Q: A lone methionine sits in a loop of this site, among prolines, glycines and acidic side chains. The target is a cupin from Alphaproteobacteria, possibly one domain of the full protein.

Target sequence: MKSAKTNLDFHAIDTVGGFEPRPGGVDGITQKIFGDDMDPAARRGSRTRLLRMDPGCETPEAHAHDYFEELYILEGDLIIIDGPDDERRFEAPSYARRAPGAMHGPVRTETGCLMLEFARYDDADTGGT

Starting minibinder, 77 residues: SYEEIERKIEKNRERQERGAKSILEEREFYLSAPGLTEEQRQNFIDFYEMNLELLAKRGEKFFKAIEKQLEELKKSQ

How do they meet?

A: Through two binder helices. The first faces the target's E58 and P60, while the second runs past its A41, A64, P84 and that methionine, M103. All structures and binding effects here are computed, not measured, and may be mistaken. Each round mutates the best binder so far, called the reference.

Q: Is L54→Y predicted to make a stronger or a weaker binder than the starting design?

A: A stronger one, and it becomes the reference. Tyrosine rests against target M103 from the second helix, as leucine does, and its broad ring may cover the flexible methionine better. Binder N51 also gains contact with target H63, and binder F62 with target D82 and G83.

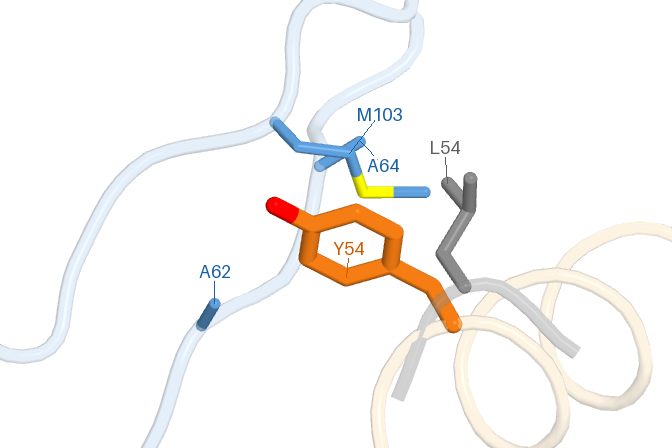
L54→Y near target A62, A64 and M103, with the old side chain gray, the new one orange and target residues blue. In every panel, a dashed line is a polar contact in that particular model; the text goes by what most predictions agree on, which may be fewer bonds.

Q: Following E25→R + Q40→E + F62→W, how does predicted binding compare?

A: It improves, and all three carry forward. In the first helix, R25 reaches target G24 and hydrogen-bonds to the G25 backbone, where glutamate has no lasting contact. In the second, W62 keeps phenylalanine's hold on target I81 through P84 and extends to P106, while E40 still touches target A41 but loses the backbone hydrogen bond. Some other contacts lapse, including binder K11's salt bridge to target E58. No single mutation can take the credit.

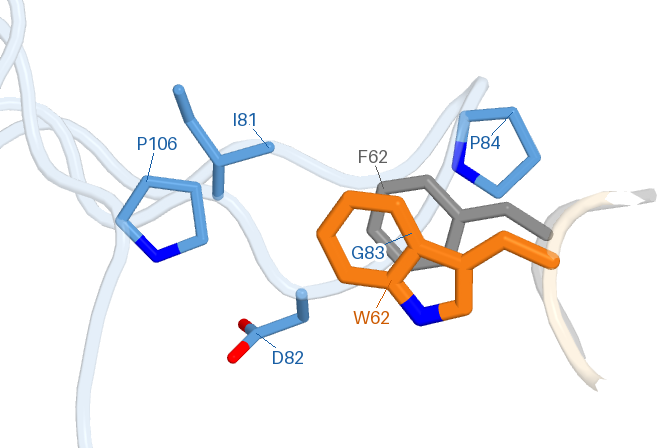
F62→W beside target I81, D82, G83, P84 and P106.

Q: True or false: F29→R + A33→Q + N43→E + R58→Q is predicted to bind less tightly.

A: True, by a wide margin. The variant cannot be placed reliably on the target, so its contacts are unknown. In the reference, F29 lies against target P23, and R58 meets target A62 and the G105 backbone, while A33 and N43 have little or no contact. The culprit is unresolved.

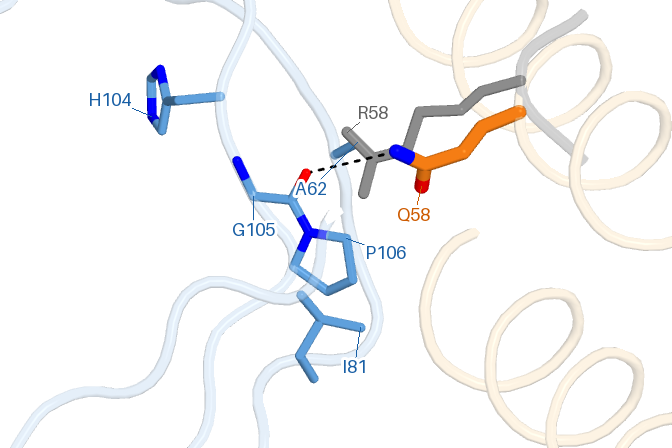
R58→Q near target A62, I81, G105 and P106.

Q: Claim: R15→V makes a better binder. Agree or disagree?

A: Disagree; predicted binding is far worse, with no dependable bound arrangement. From the first helix, R15 forms a salt bridge with target E58 and leans on target I81. Valine has neither the charge nor the reach, which probably explains the loss.

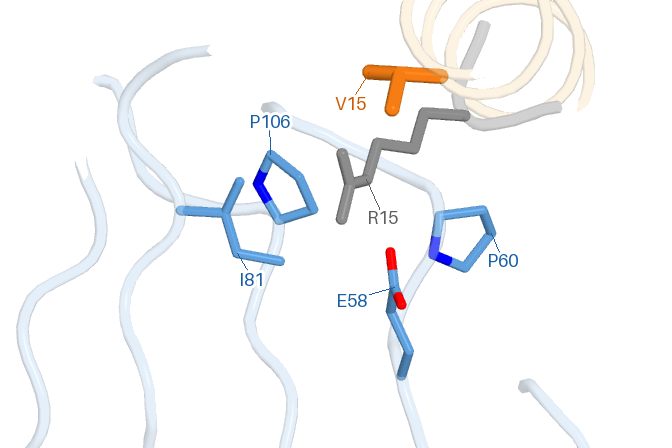
R15→V near target E58, P60, I81 and P106.

Q: Which better describes A65→G, stronger or weaker?

A: Much weaker in the prediction, and its position on the target is uncertain. A65 only grazes target P84, so contacts hardly explain this. Glycine's flexibility may destabilize the second helix.

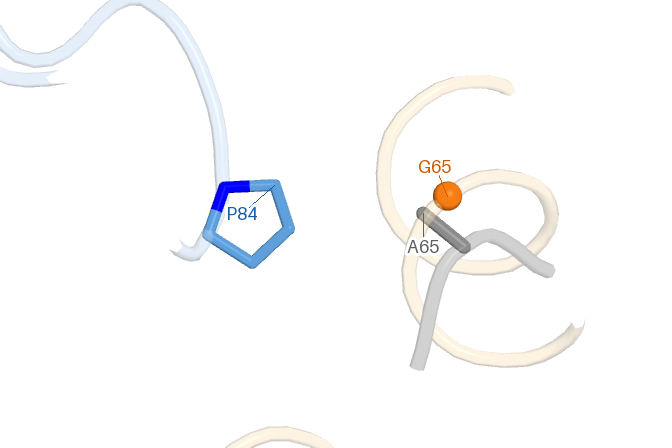
A65→G beside target P84.

Q: How does the binder fare after R25→A?

A: It is predicted to bind comparably, and R25 stays. Alanine gives up the hydrogen bond to target G25 and merely brushes G24, while binder K11 regains its salt bridge to target E58. Arginine's contacts with this glycine loop seem dispensable.

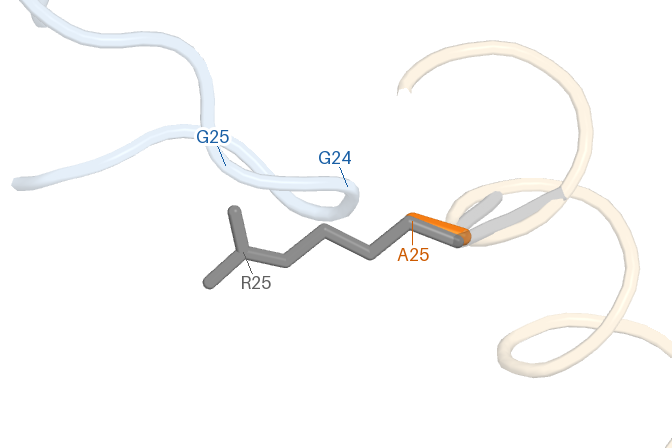
R25→A beside target G24 and G25.

Q: True or false: R15→L loosens binding.

A: True; the predicted loss is large, and no trustworthy complex emerges. Leucine could in principle offer a greasy surface to target I81, but it cannot pair with target E58. Hydrophobic bulk alone seems a poor substitute for arginine.

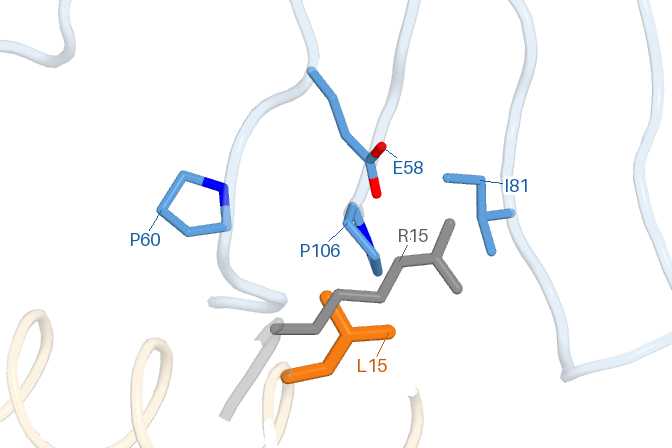
R15→L near target E58, P60, I81 and P106.

Q: Claim: L55→H improves on the reference. Agree?

A: Agree; it is predicted to bind better and is kept. Leucine, in the second helix, scarcely reaches target A62. Histidine hydrogen-bonds to that residue's backbone and lies against target E61, suggesting that a polar ring suits this loop. The first helix gains too: binder K11 and R15 add contacts with target E58, and binder I23 with target E61.

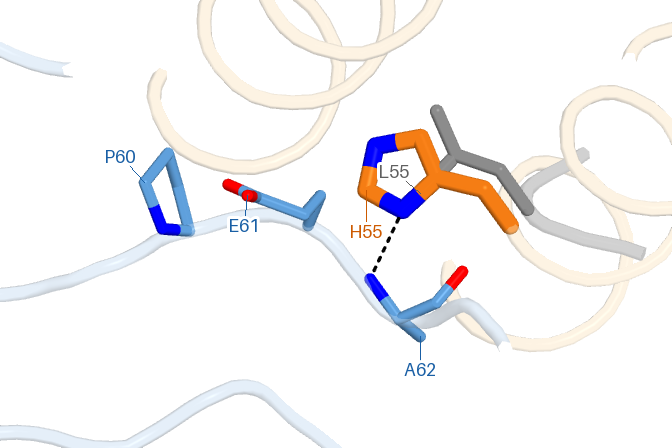
L55→H beside target P60, E61 and A62.

Q: Does F29→Y give a stronger binder or a weaker one?

A: Neither, by the prediction, so F29 remains. Both rings sit against target P23, a common pairing of aromatic and proline, and the added hydroxyl finds no target partner.

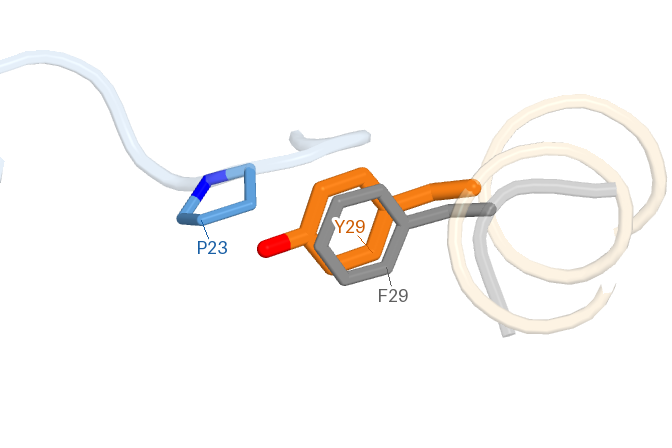
F29→Y beside target P23.

Q: Where does K8→H + K11→H + R15→M + S22→Y leave the binder?

A: Far below the reference in predicted binding. These first-helix mutations remove the salt bridges from K8 to target D85 and from K11 and R15 to target E58. The histidines form hydrogen bonds instead, and M15 keeps only nonpolar contact. Y22 trades serine's hydrogen bond to target E61 for contacts with target G25, V26, D27 and P60. Losing positive charge opposite acidic residues is a plausible cause, though no mutation is isolated.

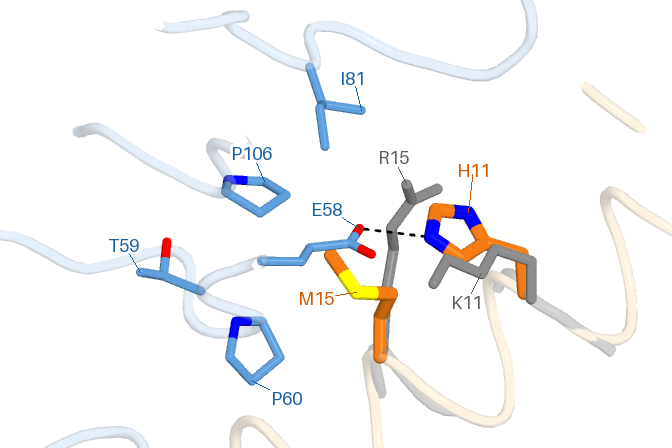
R15→M + K11→H near target E58, P60, I81 and P106.

Q: True or false: A33→I binds less tightly than the reference.

A: False; predicted binding is roughly equal, and the reference stands. Position 33 lies in the loop between the binder's helices, where neither side chain keeps contact with the target.

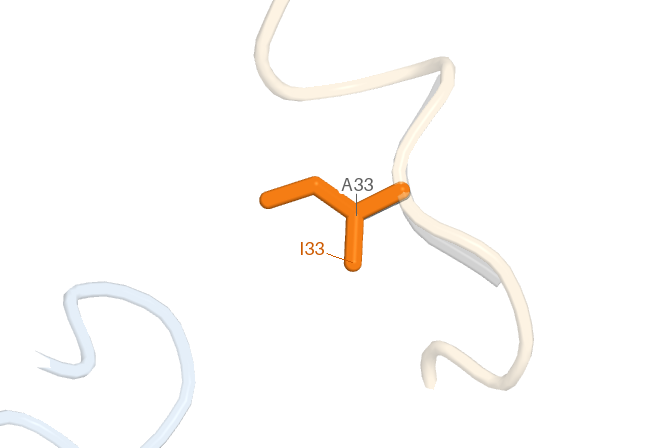
A33→I, with no target residue close enough to be drawn.

Q: Claim: R58→Q alone makes a better binder. Agree or disagree?

A: Disagree; it is predicted to be about equal and is not adopted. Glutamine keeps arginine's contact with target A62 and adds a hydrogen bond to the target's G105 backbone. Charge seems unnecessary at this second-helix position, so the earlier loss involving R58→Q probably depends on its companions.

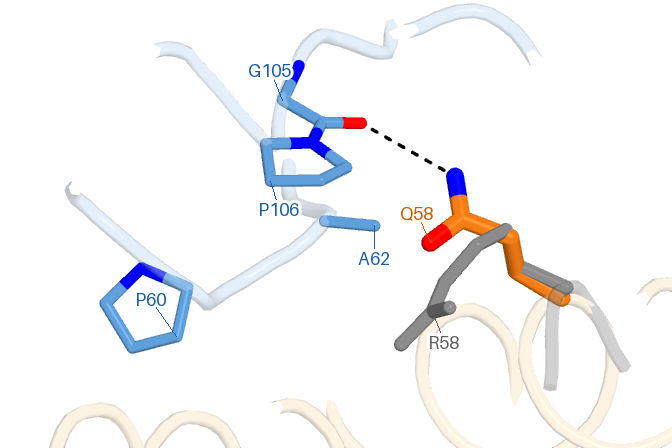
R58→Q near target P60, A62, G105 and P106.

Q: Is the R18→K variant stronger or weaker?

A: Neither; modelled binding is equivalent, and R18 stays. Lysine still rests on target P60 from the first helix but loses the hydrogen bond to the target's E58 backbone. That bond appears to matter little.

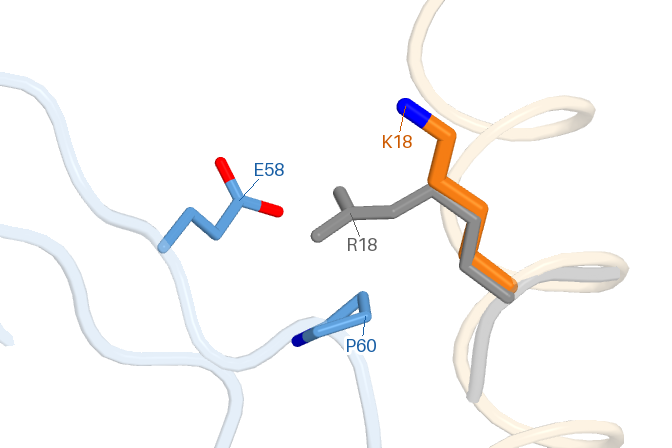
R18→K beside target E58 and P60.

Q: Following G19→Q + E40→A + M50→L, how does the binder compare?

A: It is expected to bind far worse, with no credible placement. In the reference, E40 touches target A41 and M50 touches target M103. G19 sits just off target P60 and E61, so glutamine might crowd that loop, but the three effects cannot be separated.

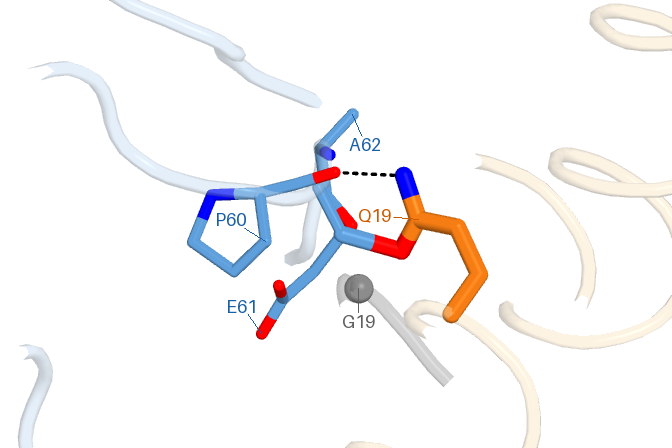
G19→Q near target P60, E61 and A62.

Q: True or false: K8→I + R25→M + Y54→M + R58→K weakens binding.

A: True, and the predicted drop is large. I8 exchanges the salt bridge with target D85 for contact with P84. M54 keeps target M103 but loses tyrosine's contact with A62. M25 largely lets go of the target's glycine loop, while K58 keeps target A62 and hydrogen-bonds to the G105 backbone. Since positions 25 and 58 tolerate other mutations, 8 and 54 are likelier suspects.

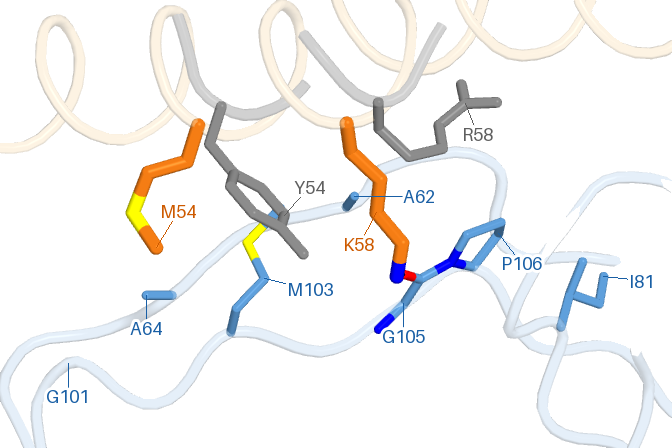
R58→K + Y54→M near target A62, A64, M103, G105 and P106.

Q: Claim: R15→Y + S22→Y + W62→L makes a better binder. Agree?

A: Disagree; it is predicted to be far worse, and how it would sit is unclear. It removes the side chains that pair with target E58, hydrogen-bond to target E61 and span target I81 through P84. Losing R15 might suffice, judging from the single mutations, but the others may contribute.

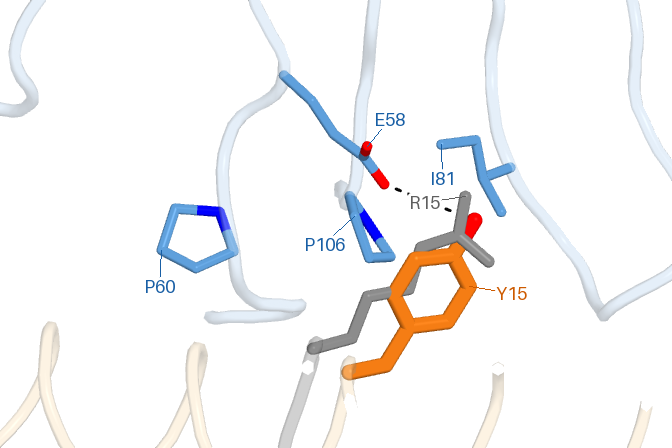
R15→Y near target E58, P60, I81 and P106.

Q: Which describes F44→Y + F47→Y + Y54→R + W62→F, stronger or weaker?

A: Neither; predicted binding is similar, and the reference is unchanged. Along the second helix, Y44 keeps target P40 but loses A41. Y47 replaces nonpolar contact with hydrogen bonds to target H65 and the A64 backbone. R54 retains target M103 and shifts from A62 to A64, while F62 covers the same residues as tryptophan. Binder R58 also gains a salt bridge to target D82, so gains and losses may cancel.

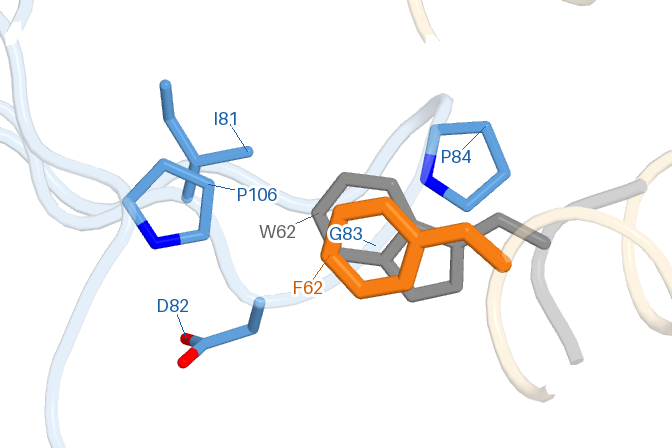
W62→F beside target I81, D82, G83, P84 and P106.

Q: After F29→Y + A33→I + Y48→S + R58→Q, how does binding compare?

A: It is predicted to be better, and this becomes the reference. Y29 stays on target P23, I33 just reaches target P40, and Q58 trades target A62 for a hydrogen bond to the G105 backbone. Binder R15 gains target P106 and keeps its salt bridge, though it lies less snugly against target E58. Position 48 has no lasting target contact either way. The other three mutations are each neutral alone, so Y48→S or the combination may be responsible; the contacts do not settle it.

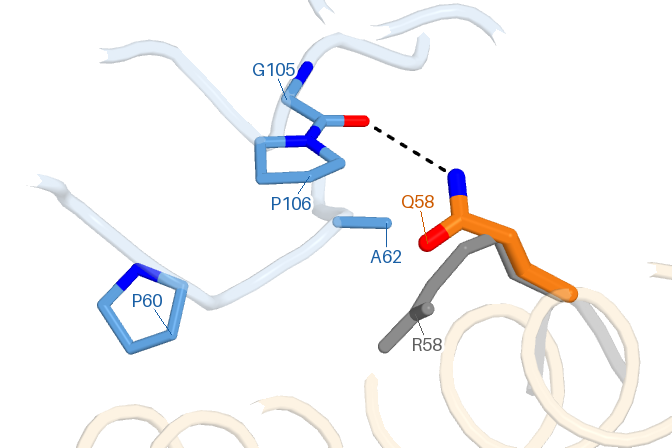
R58→Q near target P60, A62, G105 and P106.

Q: True or false: R15→K + H55→K + A65→Q + Q69→F binds less tightly.

A: True, far less in the prediction. K15 keeps the salt bridge to target E58 but loses P60, I81 and P106, and binder K11's bridge disappears. K55 leaves target E61 and moves its backbone hydrogen bond from A62 to P60. Q65 settles against target P84, while F69 touches target D85 without glutamine's hydrogen bond. Charge alone may be insufficient at position 15, though the other mutations cloud that inference.

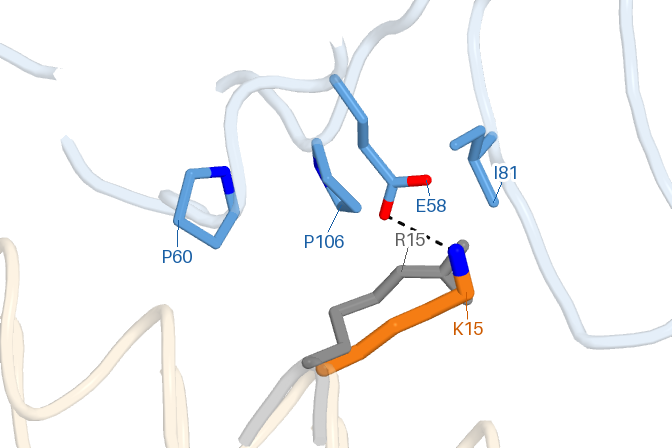
R15→K near target E58, P60, I81 and P106.

Q: Which design comes out best overall?

A: The one carrying E25→R + F29→Y + A33→I + Q40→E + Y48→S + L54→Y + L55→H + R58→Q + F62→W. It is predicted to bind far better than the start, with a confidently modelled interface.

Its sequence: SYEEIERKIEKNRERQERGAKSILREREYYLSIPGLTEEERQNFIDFSEMNLEYHAKQGEKWFKAIEKQLEELKKSQ

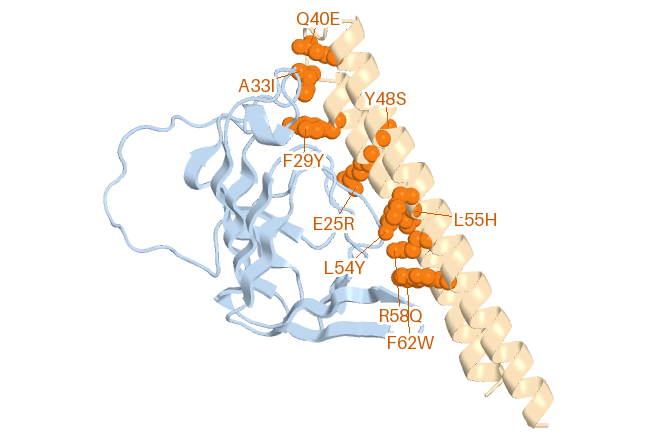
The final complex, with the target pale blue, the binder pale orange and side chains that differ from the start as orange spheres.

Q: What does this target want from a binder?

A: The predictions favor a positively charged first helix. Above all they favor R15, which pairs with target E58 while lying across P60, I81 and P106. Binder K8 and K11 add salt bridges to target D85 and E58, though neither is tested alone.

On the second helix, they favor tyrosine over leucine at 54, against target M103, and histidine at 55, bonding to the target's A62 backbone. The best designs also carry an aromatic ring at 62 over target I81 through P84, and rings at 44 and 47 near target P40 and H65. Binder positions 18, 25, 29, 33 and 58 each tolerate a substitution.

The predictions argue against replacing R15, putting glycine at 65 and, less certainly, stripping the first helix's lysines or enlarging G19.